Editing a minibinder against a VRR-NUC domain-containing protein

The target is a VRR-NUC domain-containing protein from Alphaproteobacteria.

Target sequence: MAEGDLMRRLQKLASSLGARLFRQQVGMAWVGKVERGPGHFRLAAGDVVIRNARPFHAGFEGMSDLGGWVPVEITHDMIGSTVAVYAQVEVKENGRPTKEQTAWVDAVNNAGGRAGVARNEADLNQILWR

Starting binder: SAFEEVVKALKEIAEEYKDEKILFSYLLSAISTLEKVIEAYKKSGKLDPKLEEGIAGFFMQQALQLVEYVEKQKQ

Modelled complex:
């Protein structure tokens, strides 16, 4: 209950600052060739067509609660570019993250993504906008 | 392997969506991250086929979610 409210607040803050975080859950991923049609004239907005799709299990012990991307400005000699960096946020109102959650956060950070444990908006800012 | 199948699928999406700057750069970042985390889990002795599929599928699920988001913005 309280963690759900925190999650919504963090998603709202992320969006207001140009990032996008989605709730992440164990599920299925259809792996195949995504086909980009001419306007999807017979499909609802947001529909995606996948050819030769195979189902994969998606998720594992320790995966983060929120994930998406954060905009990062390229500032050396490549002025004005913005790129989306892979982001993973473990939402934790109370208690400590599990070993698996900590391992995932560490793995993402070491790989060049942006990950961490957020208990509040200030934490989220430190994770996403270092 | 599940890792190889997902990397191929993600690269194909990236090629298809090169004109969508956010999605394209996200996919490059996600592919790099997936490659590195699989390597890290393998080196630590934690990677088995079930965990590999779970991690790879997780990346694919996230990518498809963003593709859906992009396609929704076009209505």
């Amino acid at each position: 209950m309280a963690e759900g409210d925190l999650m919504r607040r963090l998603q709202k803050l992320a969006s207001s600052l140009g990032a996008r975080l989605f709730r992440q859950q164990v599920g299925m991923a259809w792996v195949g060739k995504v086909e980009r049609g001419p306007g999807h004239f017979r499909l609802a907005a947001g529909d995606v067509v996948i050819r030769n799709a195979r189902p994969f299990h998606a998720g594992f012990e320790g995966m983060s609660d929120l994930g998406g991307w954060v905009p990062v400005e390229i500032t050396h000699d490549m002025i004005g570019s913005t790129v989306a960096v892979y982001a993973q946020v473990e939402v934790k109102e109370n208690g400590r993250p599990t070993k698996e959650q900590t391992a995932w956060v560490d793995a993402v950070n070491n790989a060049g993504g942006r990950a961490g444990v957020a208990r509040n908006e200030a934490d989220l800012n430190q994770i996403l906008w270092r | 392997s599940a890792f190889e199948e997902v990397v191929k699928a993600l690269k194909e999406i990236a090629e298809e969506y090169k004109d969508e700057k956010i999605l394209f750069s996200y996919l490059l970042s996600a592919i790099s991250t997936l490659e590195k985390v699989i390597e890290a889990y393998k080196k630590s002795g934690k990677l088995d086929p079930k965990l590999e599929e779970g991690i790879a599928g997780f990346f694919m699920q996230q990518a498809l979610q963003l593709v859906e988001y992009v396609e929704k913005q076009k209505q």

All structures and effects on binding described here are computed predictions, not laboratory measurements.

1. Do L64→Q and L66→F, both in the binder's third helix, cost us any binding? Prediction: no cost; binding holds. Q64 trades a nonpolar contact with target I50 for a hydrogen bond to the backbone of target W30, while F66 rests against target W69 as the leucine did. The exchange appears even, and the starting design remains the parent.

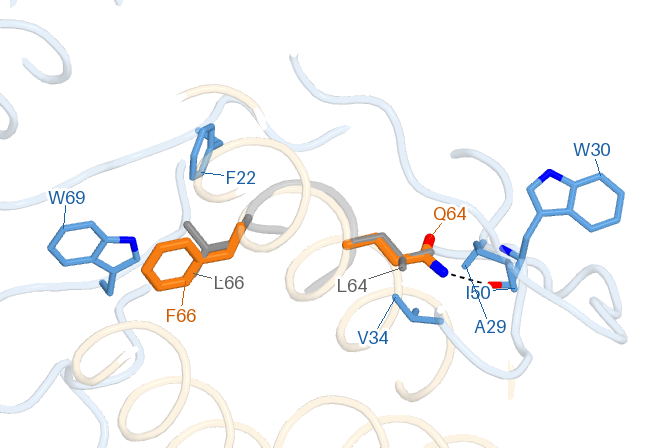
L64→Q and L66→F near target W30, I50 and W69, with old side chains gray, new ones orange and target residues blue. Throughout, dashed lines are the polar contacts of just the one model drawn; the description keeps to bonds found in a majority of the models.

2. Can a mutant with L10→M in the first helix and Q75→S at the tail out-bind the parent? Prediction: yes, it can. Position 10 has no lasting target contact either way, and S75 gives up the glutamine's contact with target A45. Binder E71 gains a backbone hydrogen bond with target G46, which may help, though neither edit can be credited alone. Both are carried forward.

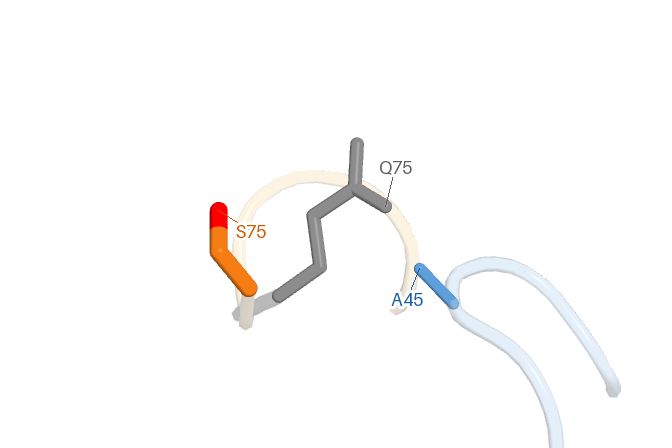
Q75→S beside target A45.

3. Would G57→A with E68→R, both in the third helix, make a stronger or a weaker candidate? Prediction: weaker, it seems. The glycine only grazes the target, whereas A57 presses against target F56 and A58. R68 contacts target V48 instead of G46. Binder E53 and F58 lose contact with target H57 and G59 respectively, so the added methyl may crowd a close fit, although the arginine could also be responsible.

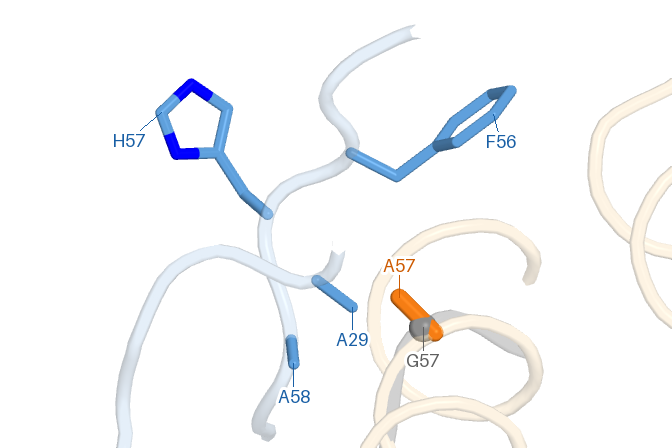
G57→A among target A29, F56, H57 and A58.

4. True or false: the E68→I mutant would outperform the parent. Prediction: true, it would. Isoleucine lies against target G46 just as glutamate did, so the contacts do not explain the gain. Perhaps an uncharged side chain sits more easily by this loop, near the nonpolar target V48. This mutant becomes the parent.

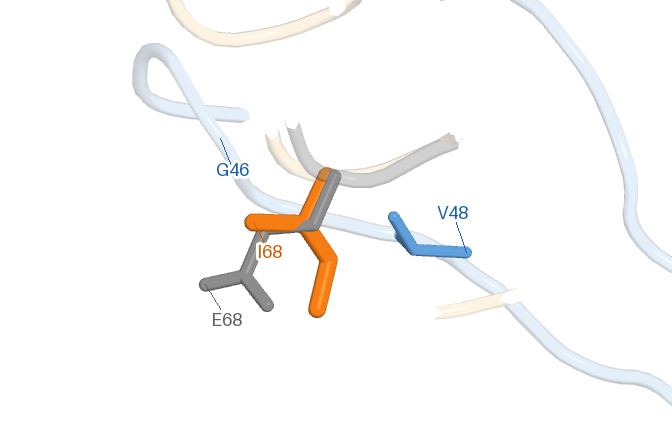
E68→I near target G46 and V48.

5. Does F58→V, in the middle of the third helix, cost us anything? Prediction: yes, binding is lost. The phenylalanine reaches target Q24, G59, F60, M63, Q88 and W104. Valine keeps some of these and adds target A58, but misses G59, Q88 and W104, suggesting that it underfills the pocket. Binder D19 and E20 also lose their salt bridges to target R36.

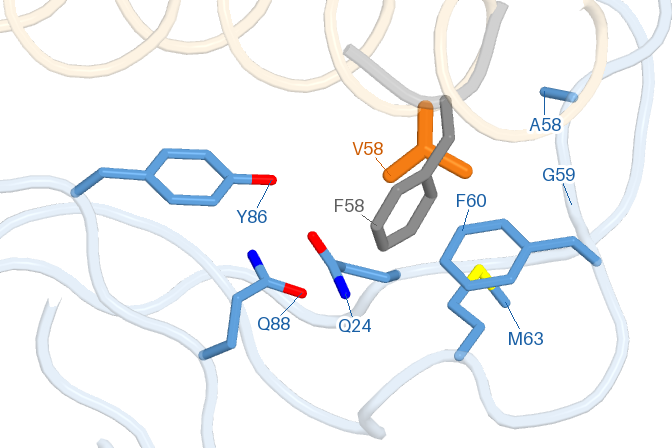
F58→V among target Q24, F60, M63 and Q88.

6. Can the F24→Y mutant, edited in the second helix, out-bind the parent? Prediction: yes, it can. Neither ring makes a persistent contact with the target, so the interface offers no explanation. The added hydroxyl might suit a partly exposed site on the binder. Y24 joins the parent.

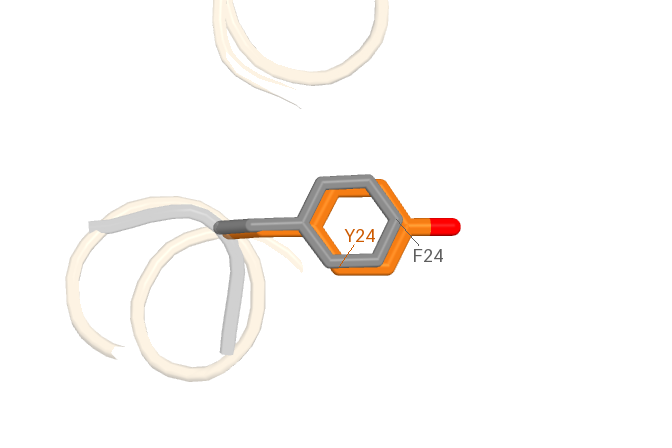
F24→Y, with no target residue close enough to draw.

7. Would E12→D, in the first helix, give a stronger or a weaker candidate? Prediction: neither; it seems equivalent. Both acids only brush target K33, and shortening the side chain while keeping its charge apparently matters little. The parent keeps E12.

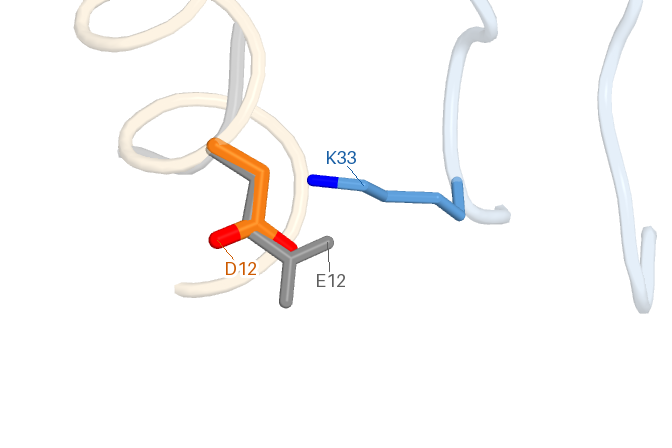
E12→D near target K33.

8. True or false: the F59→Y mutant would outperform the parent. Prediction: false, it would underperform. Either ring at this third-helix position lies against target Y86 and W104, so no lost contact accounts for the drop. One possibility is that the hydroxyl enters an aromatic patch without finding a hydrogen-bond partner.

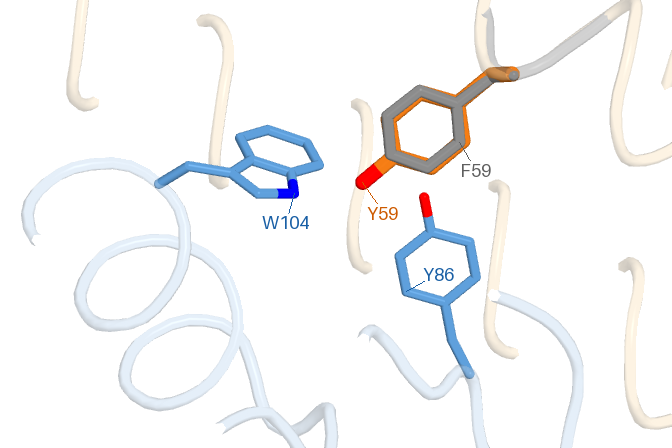
F59→Y against target Y86 and W104.

9. Does E39→K, a charge reversal in the second helix, cost us any binding? Prediction: no cost; binding holds. Neither side chain engages the target, which probably explains the indifference. Binder Y69 picks up a contact with target R20 without evident benefit, and the parent is unchanged.

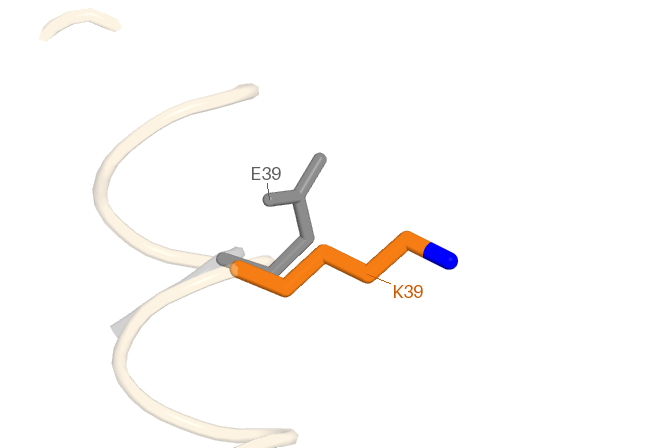
E39→K, with no target residue within drawing range.

10. Can a mutant combining K11→E in the first helix with F58→V out-bind the parent? Prediction: no, it falls short. Position 11 stays off the interface. V58 retains only target F60 and M63 from the ring's contacts, and binder Q62 loses its hydrogen bond to target Y86. Since F58→V alone also lowered predicted binding, it is the likelier cause.

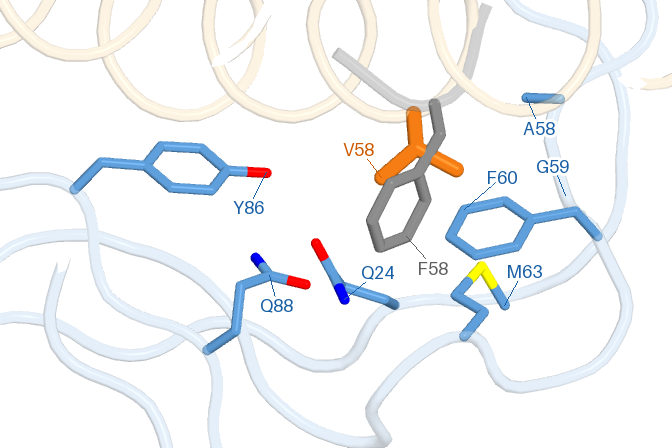
F58→V in this mutant, with target Q24, F60, M63 and Q88.

11. Would E16→I in the first helix with Y26→F in the second make a stronger or a weaker candidate? Prediction: neither; it seems equivalent. I16 keeps the backbone hydrogen bond to target R36, which needs no particular side chain, and also leans against that arginine. F26 preserves the contacts with target G68, W69 and Y86, suggesting that the hydroxyl is dispensable. Neither edit is kept.

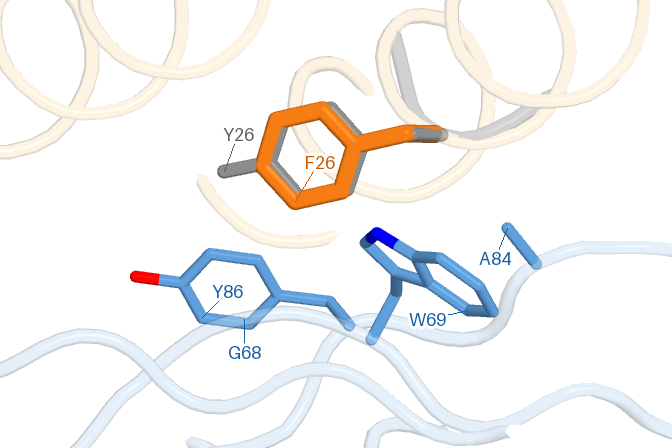
Y26→F among target G68, W69, A84 and Y86.

12. True or false: the mutant with Y26→I and F59→L would outperform the parent. Prediction: false, it would underperform by a wide margin. I26 still meets target W69 and Y86, exchanging G68 for A84, but L59 loses its hold on target Y86 and W104. Aliphatic side chains may be poor substitutes for broad rings here, though the two effects cannot be separated.

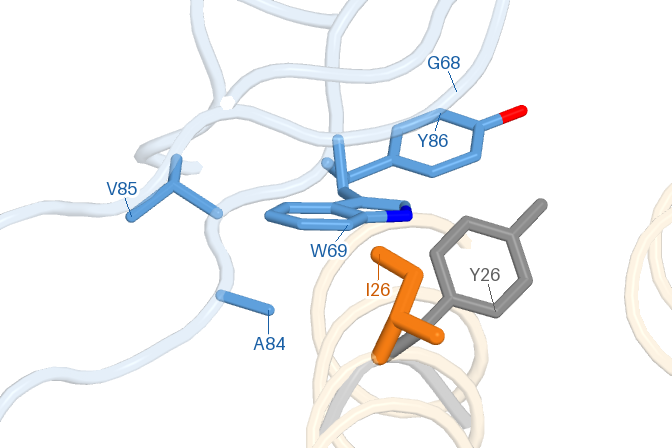
Y26→I among target G68, W69, A84 and Y86.

13. Do E53→R and Q61→L, both in the third helix, cost us anything? Prediction: yes, a great deal of binding is lost. E53 lies against target F56 and H57 and hydrogen-bonds to the H57 backbone, while Q61 touches target A58. Neither replacement maintains any target contact. Farther away, binder E16 and Y17 let go of target R36, so the disturbance seems to spread.

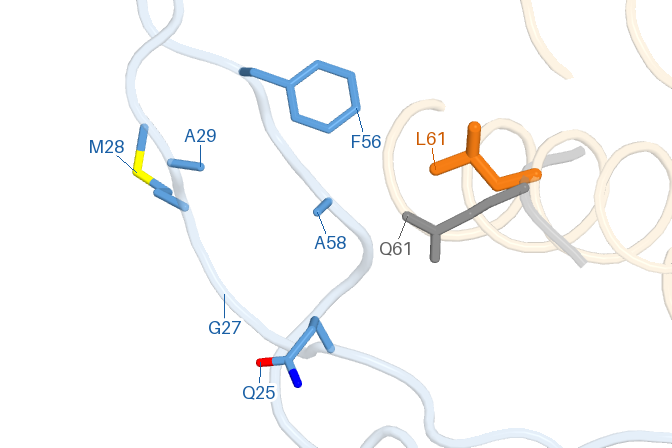
Q61→L near target Q25, M28, A29 and A58.

14. Can the E53→M mutant out-bind the parent? Prediction: no, it falls far short. Methionine still touches target F56 but loses target H57, including the hydrogen bond. Glutamate's carboxylate can accept a bond from a backbone NH, which methionine does poorly and an arginine side chain cannot do. That could explain the large predicted drop in both mutants at this position.

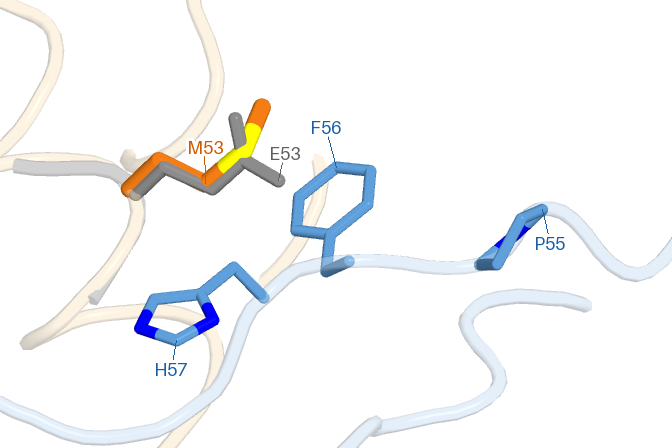
E53→M beside target P55, F56 and H57.

15. Would A40→S in the second helix with L66→G in the third make a stronger or a weaker candidate? Prediction: stronger, it seems. Position 40 stays clear of the target, and G66 only skims target F22 and W69, largely surrendering the leucine's contact with W69. Binder Y69 now meets target R20 and W69, and binder Q65 hydrogen-bonds to the backbone of target R23, although binder Y26, T33 and Y41 shed contacts. The helix may be settling differently, but neither edit is tested alone. Both enter the parent.

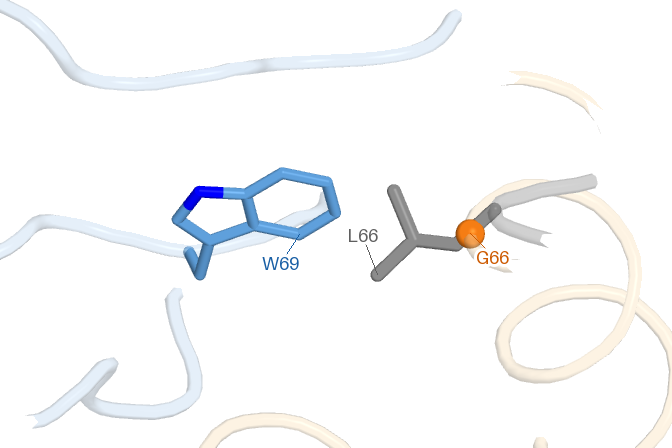
L66→G beside target W69.

16. True or false: the mutant with F59→A and I68→N would outperform the parent. Prediction: false, it would underperform. A59 is too short to reach target Y86 and W104. N68 hydrogen-bonds to the backbone of target G46, which I68 only grazes in this parent. The missing ring plausibly outweighs that bond, though the asparagine may share the blame.

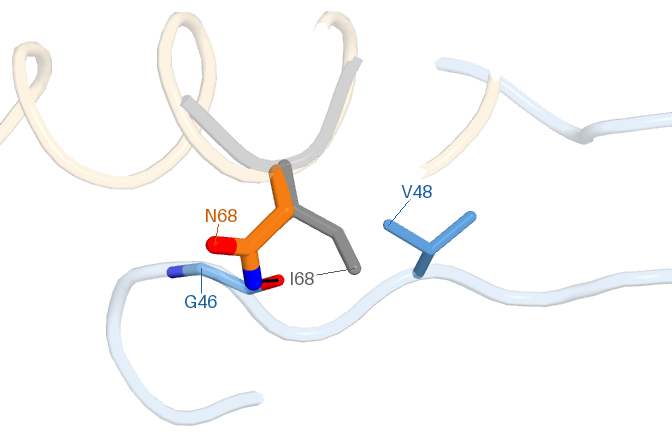
I68→N near target G46 and V48.

17. Do Y26→D and G57→Y cost us any binding? Prediction: yes, the loss is large. The mutant has no reliably modelled placement, so its contacts cannot be read. Aspartate puts a charge where a ring met target G68 and W69, and tyrosine adds bulk where glycine sat close to target A29, F56, H57 and A58. Either could be disruptive.

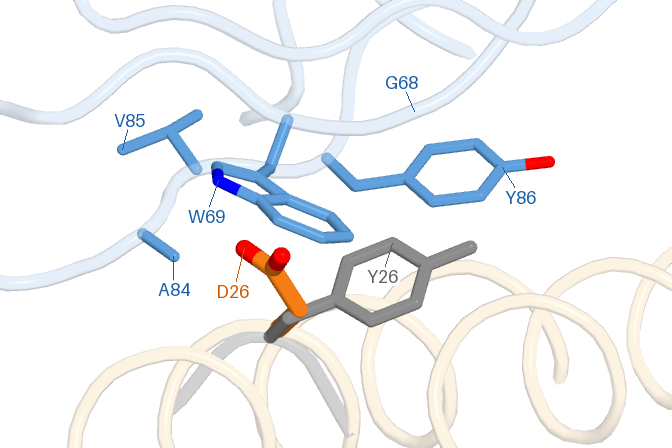
Y26→D laid onto the parent's pose, near target G68, W69 and Y86.

The best design overall is mutant 15, carrying L10→M, F24→Y, A40→S, L66→G, E68→I and Q75→S. It is predicted to bind far better than the starting design, with a confidently modelled interface.

Final binder: SAFEEVVKAMKEIAEEYKDEKILYSYLLSAISTLEKVIESYKKSGKLDPKLEEGIAGFFMQQALQGVIYVEKQKS

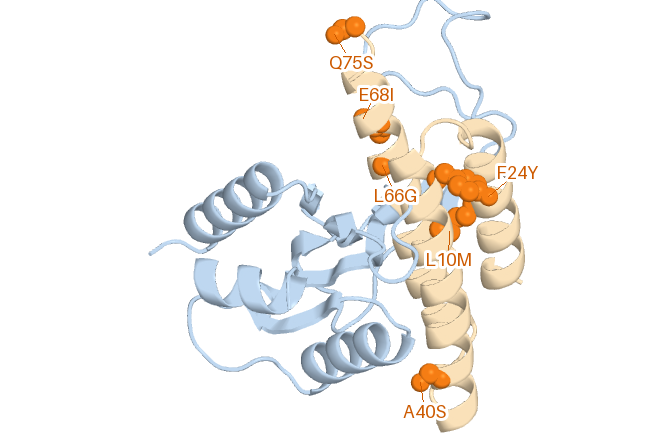
The final complex, with the target pale blue, the binder pale orange and side chains that differ from the start as orange spheres.

What does this target want from a binder? The predictions favor a large ring at binder position 58, among target F60, M63, Q88 and W104, and phenylalanine at 59, against target Y86 and W104. They favor glutamate at 53, bonded to the backbone of target H57. Less certainly, because the edits came in pairs, they favor an aromatic residue at 26 beside target W69, glutamine at 61, and glycine at 57 and 66. At 68, isoleucine is preferred to glutamate.

Binder D19 and E20, pairing with target R36, and binder Q62, hydrogen-bonding to target Y86 and Q88, also support the modelled interface but are never edited. The predictions argue against shrinking 58, adding a hydroxyl at 59 or removing the acid at 53, and probably against bulk at 57. Every edit that is kept lies at the edge of the interface or away from it, so the predictions favor preserving the central contacts and exploring around them.